# Fitting a nanobody to a bacterial plasmid stabilization protein

How does a binder grip a surface that is part oil and part charge? The site on this bacterial plasmid stabilization system protein is mostly helical, with aromatic and small nonpolar side chains beside acidic and polar ones. A nanobody has to cover the former while leaving the latter with water or a partner.

No binding was measured; every structure and effect here comes from a prediction model.

Target: MKIVWSPLAVERASEIADYISQDKPAAATNWINVLFSKVDQLRANPEIGRIVPEINDRQFRELIYGNYRIIYHIGAKQISILTVRHGRQILPTDEIKA

Starting nanobody: QVQLVESGGGVVQTGDSLMLSCTVSGHTSSIESLGWFRQTPRKQREFVAAIIKRFDTAIYGNSVKGRFTVSRDNAKNMVYLRMNSLKPEDTAVYFCAVSENLYLTLRRVSGYDYWGQGTQVTVSS

Predicted starting complex, target first:
């Protein structure tokens, strides 16, 4: 199954990695690599993520990656990575700002 | 170690289309993203579009979204910008740029490591 990244998901992933890189560039590279690895699992197992509770539709799923939710849609021809969001609980607010 | 050469600029009319090309040469194996910026006199360079190799996804500036398309040809090491429905406010020098860092900001000049010399696009009213 084909994986397609939305522009929003790409920009949020890049912003998160940029934030991490301000402290430790190697950690940012690793964070991005793990993100790709988690998303790549969806090729073989599209339904591995749980249903997004806010939407309650079987086609809208999420993977949990630390404090982040990777929100995706299972389509007929492709899996679309819609966004990367911080978790349900408020993170320490100042740590996620650029 | 990376050289960028833009071509395809010129003078066109409002509503016309134009395609810019950027040839990328040298040590290209570490390039993560390829972008287009533009600059008018007395203004900072403005982000136009970028394509991120690892995501295989294009990102556009708000003023050009829906009118411009960025693409690439890996076999030829070329990046293209197709500009449709051109307006006088699109008049600028257009620069091709590449970044070796995926996580640096794709919309900011500081995120790009290598730059071309630019090509002029002039859209007559």

Numbering is sequential along each chain, with no antibody scheme. Residues discussed up to 36 are the target's, and those from 52 onward are the nanobody's. Each mutant is compared with the template, the best design so far.

## Thr57 to Tyr

Can a ring replace Thr57, which hydrogen-bonds to the Trp5 backbone and touches Pro7 and Val10 from CDR2? The mutation is predicted to impair binding severely. No reliable pose emerges, perhaps because the rigid ring fits poorly beside that backbone.

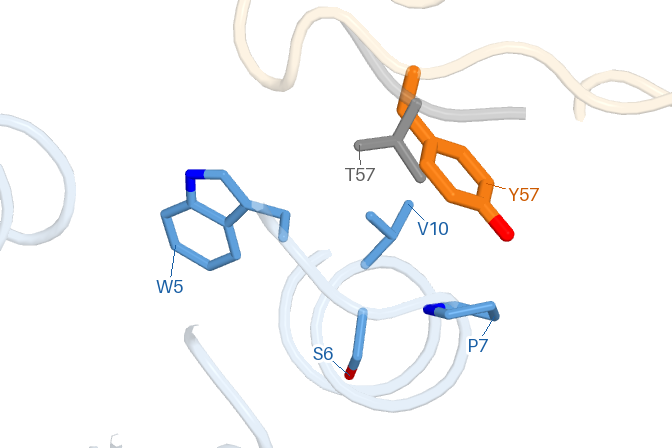
Thr57 to Tyr near Trp5, Pro7 and Val10, with the old side chain gray, the new one orange and target residues blue. The close-ups each come from a single predicted structure, whose polar contacts are dashed; the discussion ignores those that don't recur across predictions.

## Ile59 to Gly, Tyr103 to Ala

What if two side chains shrink? Ile59 in CDR2 rests on Pro7 and Glu11, and Tyr103 in CDR3 on Ala17, Ser21 and Ala28. The mutant is inferior by the score. Its placement is uncertain, and lost packing at either position could be responsible.

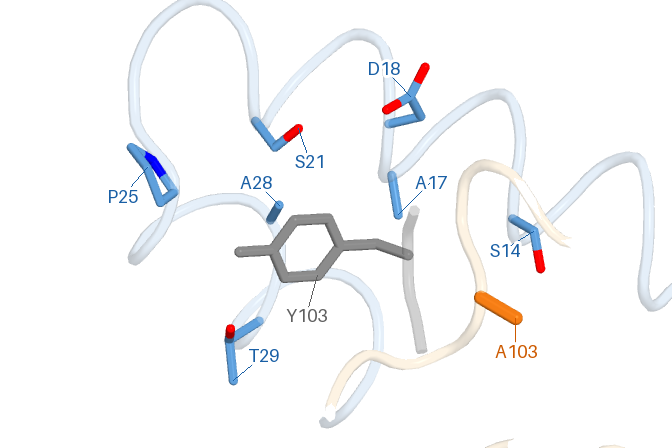
Tyr103 to Ala, laid onto the template's pose, near Ala17, Ser21 and Ala28.

## Ile59 to Trp, Arg108 to Asn

Does more bulk suit Ile59's place over Pro7 and Glu11, while Arg108, a CDR3 residue without a lasting contact, becomes Asn? The pair is predicted to be strongly deleterious. The model cannot dock it convincingly; crowding by Trp is one possibility.

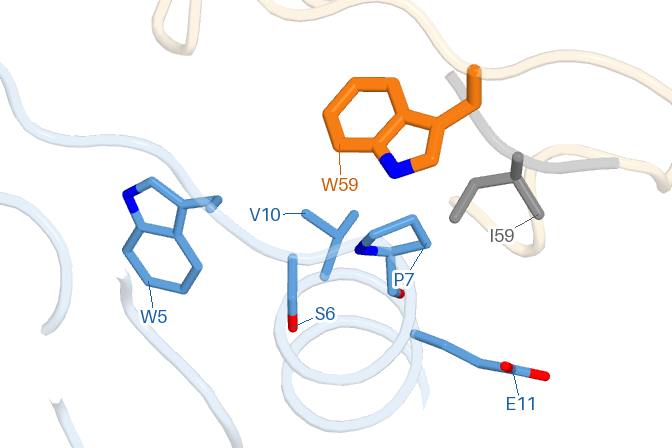
Ile59 to Trp beside Pro7, Val10 and Glu11.

## Leu102 to Glu, Leu106 to Val

What happens when CDR3 gives up two leucines? Leu102 lies against Ile32, and Leu106 grazes Val10 and Ser14. This mutant is superior by the score and becomes the template.

Both new residues make only glancing contact, but the nanobody shifts. Leu104 gains packing on Ala13 and a backbone hydrogen bond to Ser14, and framework Lys65 forms a salt bridge with Glu11. These apparently outweigh the lost Ile52 packing and the lost hydrogen bonds from Arg54 and Thr57. Neither mutation can be credited alone.

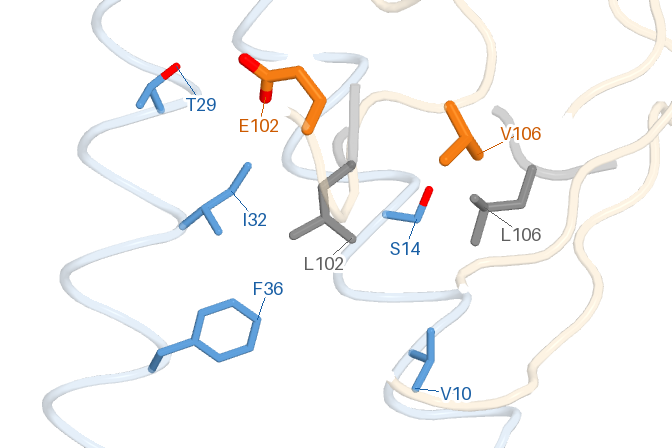
Leu102 to Glu and Leu106 to Val, with Val10, Ser14 and Ile32.

## Glu102 to Ile, Arg108 to Ser

Should position 102, now just brushing Ile32, turn hydrophobic again while Arg108, now against Gln22, shrinks? A large impairment of binding is predicted. Ile102 does pack against Ile32, but the pose moves and the new Lys65 and Leu104 interactions vanish, which probably costs more.

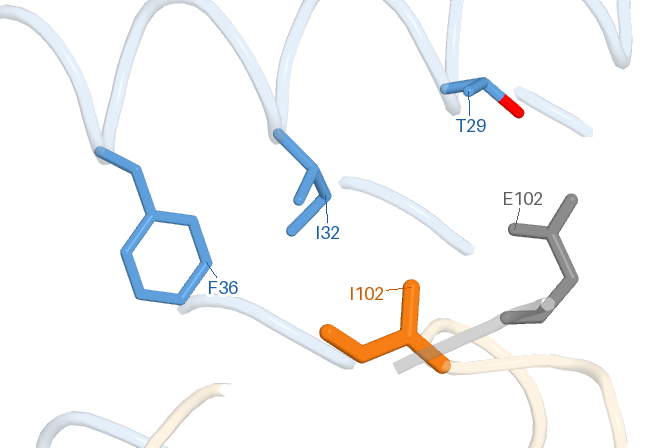
Glu102 to Ile near Thr29, Ile32 and Phe36.

## Tyr103 to Val

Can valine stand in for Tyr103, which now lies against Phe36? The change is predicted to be deleterious. Val103 sits by Ala17 and Ala28 in a shifted pose, and Leu104 loses its Ala13 packing and Ser14 hydrogen bond. The ring may help hold CDR3 in place.

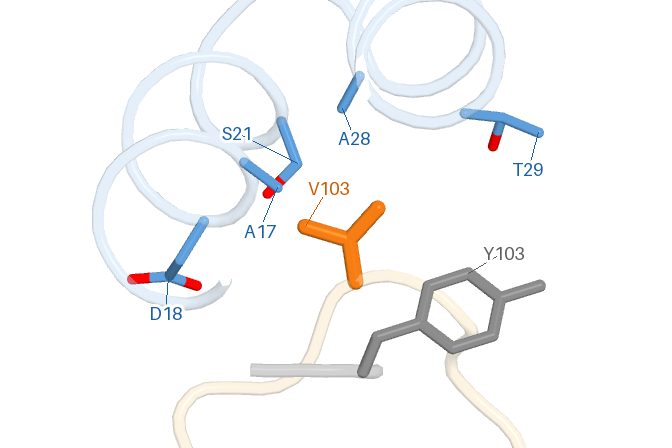
Tyr103 to Val near Ala17 and Ala28, with the old binder laid onto the new pose.

## Ile59 to Ser, Arg108 to Gly

Are Ile59's contact with Glu11 and Arg108's with Gln22 dispensable together? The mutant is far inferior by the score and has no dependable pose. All three mutants at position 59 fare poorly, implicating the loss of Ile, though each carries a second mutation.

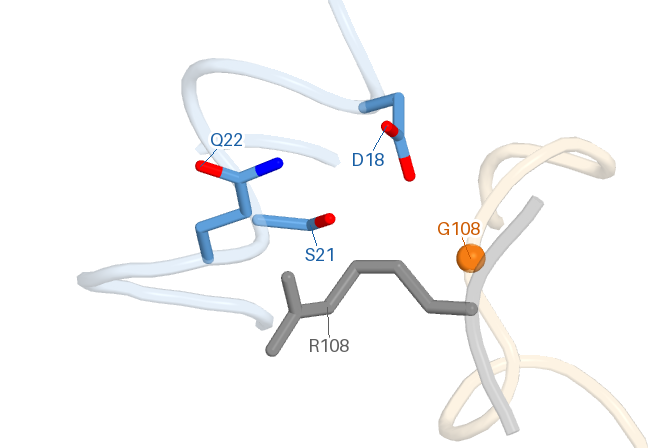
Arg108 to Gly near Asp18, Ser21 and Gln22.

## Arg54 to Val

How much does it matter that Arg54 in CDR2 leans on Phe36? Shortening it is predicted to impair binding. Val54 keeps no stable contact, suggesting that arginine's long chain supplies useful reach.

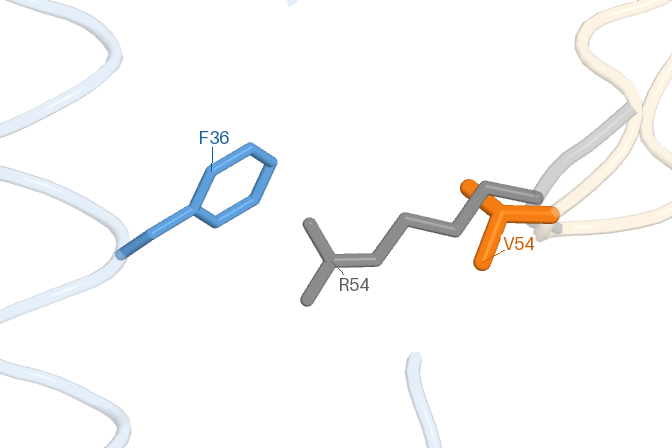
Arg54 to Val beside Phe36.

## Val106 to Phe, Arg108 to Thr

Is there room for a ring where Val106 skims Ser14 and Asp18, if Arg108 on Gln22 becomes Thr? The score rates this mutant inferior. Phe106 packs against Val10 and Ser14, while Thr108 makes no lasting contact. The pose shifts, and Leu104 loses its packing on Ala13 and Ser14, possibly displaced by the ring.

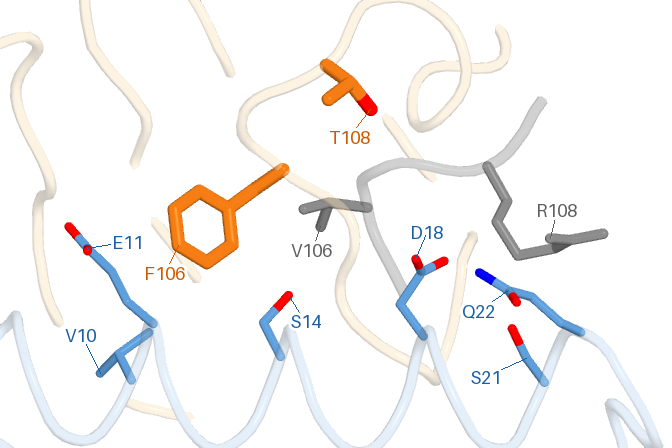
Val106 to Phe and Arg108 to Thr, with Val10, Ser14 and Gln22.

## Thr105 to Phe, Arg108 to His

How do rings fare in place of Thr105, on Ala17 in CDR3, and Arg108, on Gln22? The pair is predicted to be deleterious. Phe105 reaches Ser21 and Ala28 instead, and His108 hardly meets Asp18 and Ser21. Leu104 loses its packing on Ser14, so the added bulk may unsettle the loop.

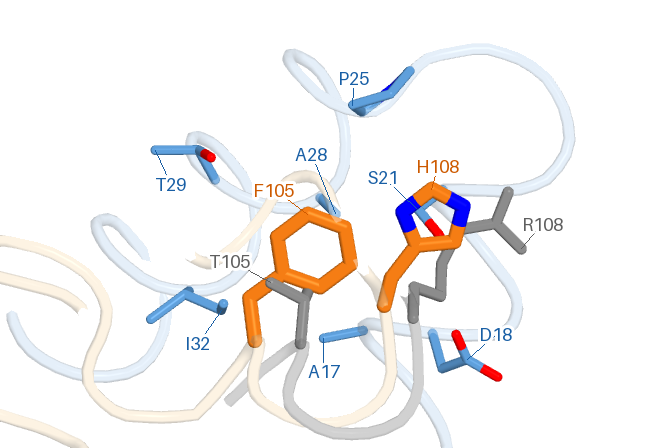
Thr105 to Phe and Arg108 to His near Ala17, Asp18, Ser21 and Ala28.

## Phe55 to Trp

Can Phe55, nestled against Trp5, Val10 and Phe36 from CDR2, grow larger? Predicted binding is greatly impaired. No trustworthy pose results, and the indole may be too big for this hydrophobic patch.

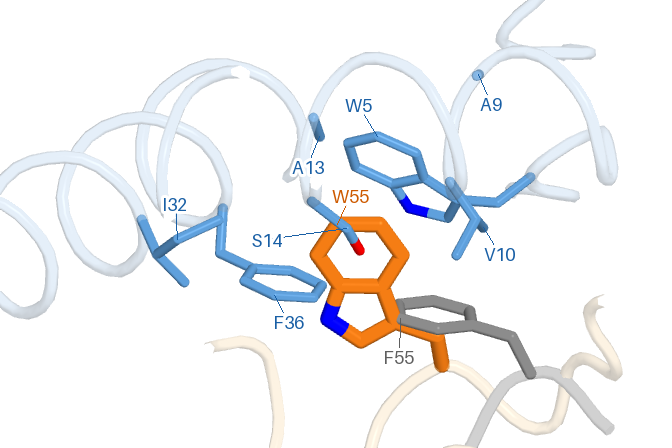
Phe55 to Trp among Trp5, Val10 and Phe36.

## Ile52 to Glu, Phe55 to Trp

Does that Trp behave differently if Ile52, which only brushes Val10, turns acidic? This mutant is also far inferior by the score, with its placement unresolved. Trp55 alone does similar damage, so little can be said about Glu52.

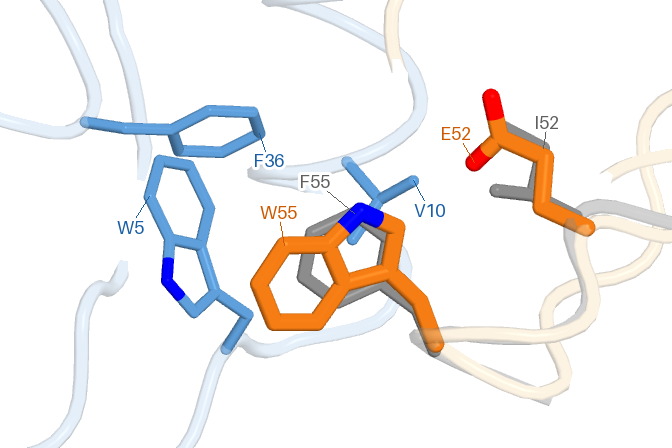
Phe55 to Trp and Ile52 to Glu, laid onto the template's pose, near Trp5, Val10 and Phe36.

## Phe55 to Val, Arg108 to Tyr

What about a smaller residue on Phe55's patch, with Tyr replacing Arg108 at Gln22? The combination is predicted to impair binding. Val55 keeps the same partners, and Tyr108 touches Asp18 and hydrogen-bonds to Gln22. The contacts do not explain the decline, though valine may fill the patch less completely.

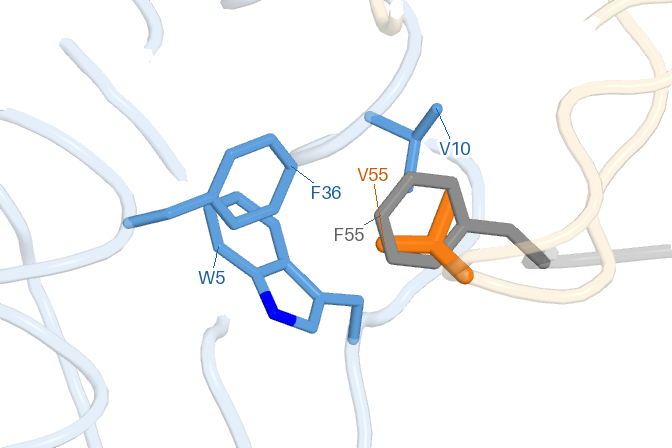
Phe55 to Val against Trp5, Val10 and Phe36.

## Thr57 to Arg, Arg107 to Lys

Can two contacts be remade with basic residues? Thr57 touches Pro7 and Val10, while Arg107 in CDR3 hydrogen-bonds to Ser14 and pairs with Asp18. The effect is predicted to be neutral, and the template stays.

Arg57 hydrogen-bonds to the Trp5 backbone and Lys107 pairs with Glu11, but Leu104 lets go of Ala13 and Ser14. Gains and losses seem to cancel, and position 57 can evidently hold a long, flexible chain in this pairing.

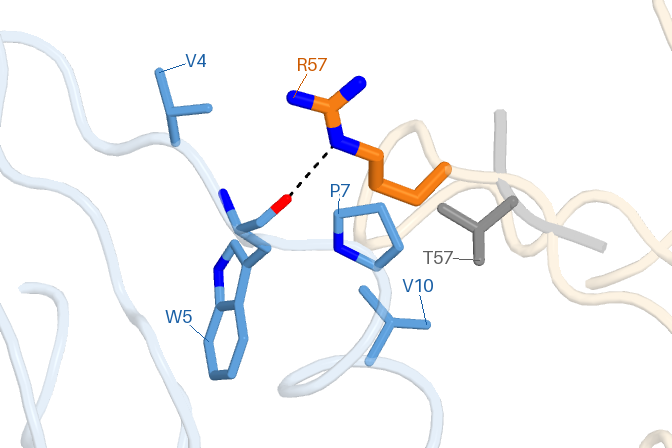
Thr57 to Arg near Trp5, Pro7 and Val10.

## Thr105 to Val, Arg108 to Ser

What if Thr105, on Ala17, trades its hydroxyl for a methyl while Arg108, on Gln22, shortens? The pair is predicted to improve binding, and both mutations enter the template.

Val105 covers Ala17 and Ser21, Ser108 grazes Asp18, and the backbones of Val106 and Arg107 gain hydrogen bonds to Asp18. A compact nonpolar side chain plausibly lets the loop settle against the helix, although the two effects cannot be separated. Ser108's presence here also points to Ile102 as the likelier problem in the earlier mutant containing both.

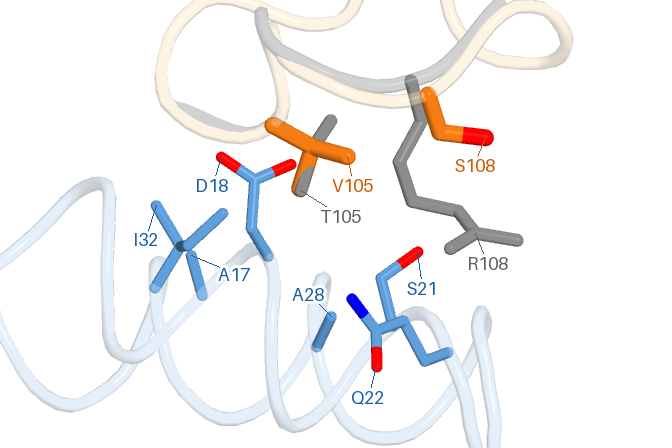
Thr105 to Val and Arg108 to Ser along Ala17, Asp18, Ser21 and Gln22.

## Lys53 to Val

Can Lys53 in CDR2 matter without any stable target contact? Its mutation is predicted to be beneficial and is kept. Val53 makes no stable contact either, so the interface offers no explanation; an effect on loop shape is conceivable.

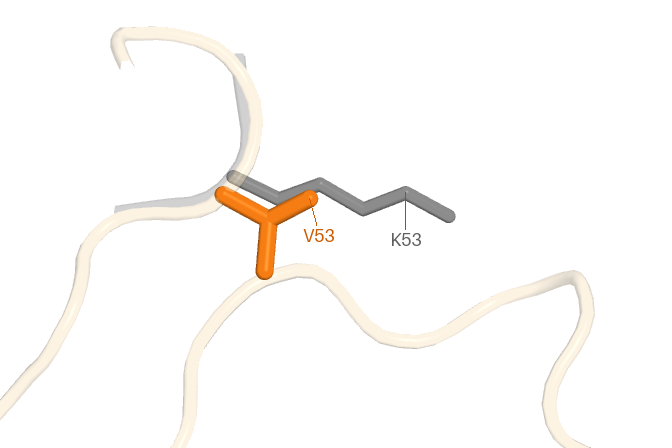
Lys53 to Val, with no target residue close enough to draw.

## What this target wants

The best design combines Val53, Glu102, Val105, Val106 and Ser108. It is far superior to the start by the score, although its modelled interface is only moderately confident.

Final nanobody: QVQLVESGGGVVQTGDSLMLSCTVSGHTSSIESLGWFRQTPRKQREFVAAIIVRFDTAIYGNSVKGRFTVSRDNAKNMVYLRMNSLKPEDTAVYFCAVSENEYLVVRSVSGYDYWGQGTQVTVSS

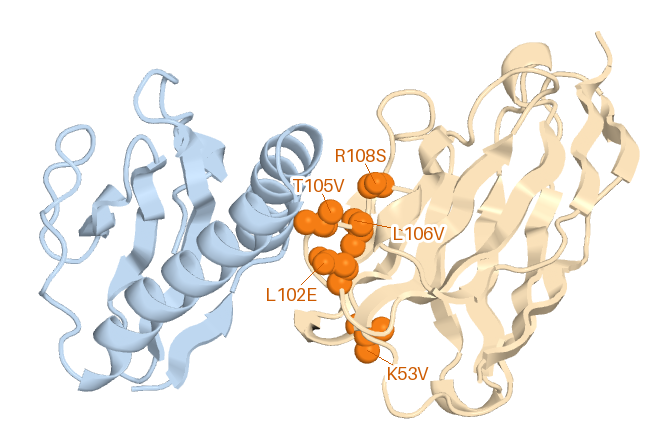
The final complex, with the target pale blue, the nanobody pale orange and side chains that differ from the start as orange spheres.

In CDR2, the predictions favor Phe55 against Trp5, Val10 and Phe36, a compact Thr57 by Pro7, aliphatic Ile59 by Glu11, and the long Arg54. In CDR3, they favor aromatic Tyr103 and aliphatic Leu104 over Ile32 and Phe36, with a small nonpolar residue at 105 along Ala17. The target's acids are met by Lys65 at Glu11 and by the CDR3 backbone at Asp18, while Arg107 hydrogen-bonds to Ser14.

The predictions argue against Trp at 55, Tyr at 57 and Val at 54 or 103. Paired mutations suggest, less firmly, avoiding replacements for Ile59, Ile at 102 and Phe at 105 or 106. Above all, they favor preserving Leu104's hold on Ala13 and Ser14, since no mutant that loosens it comes out ahead.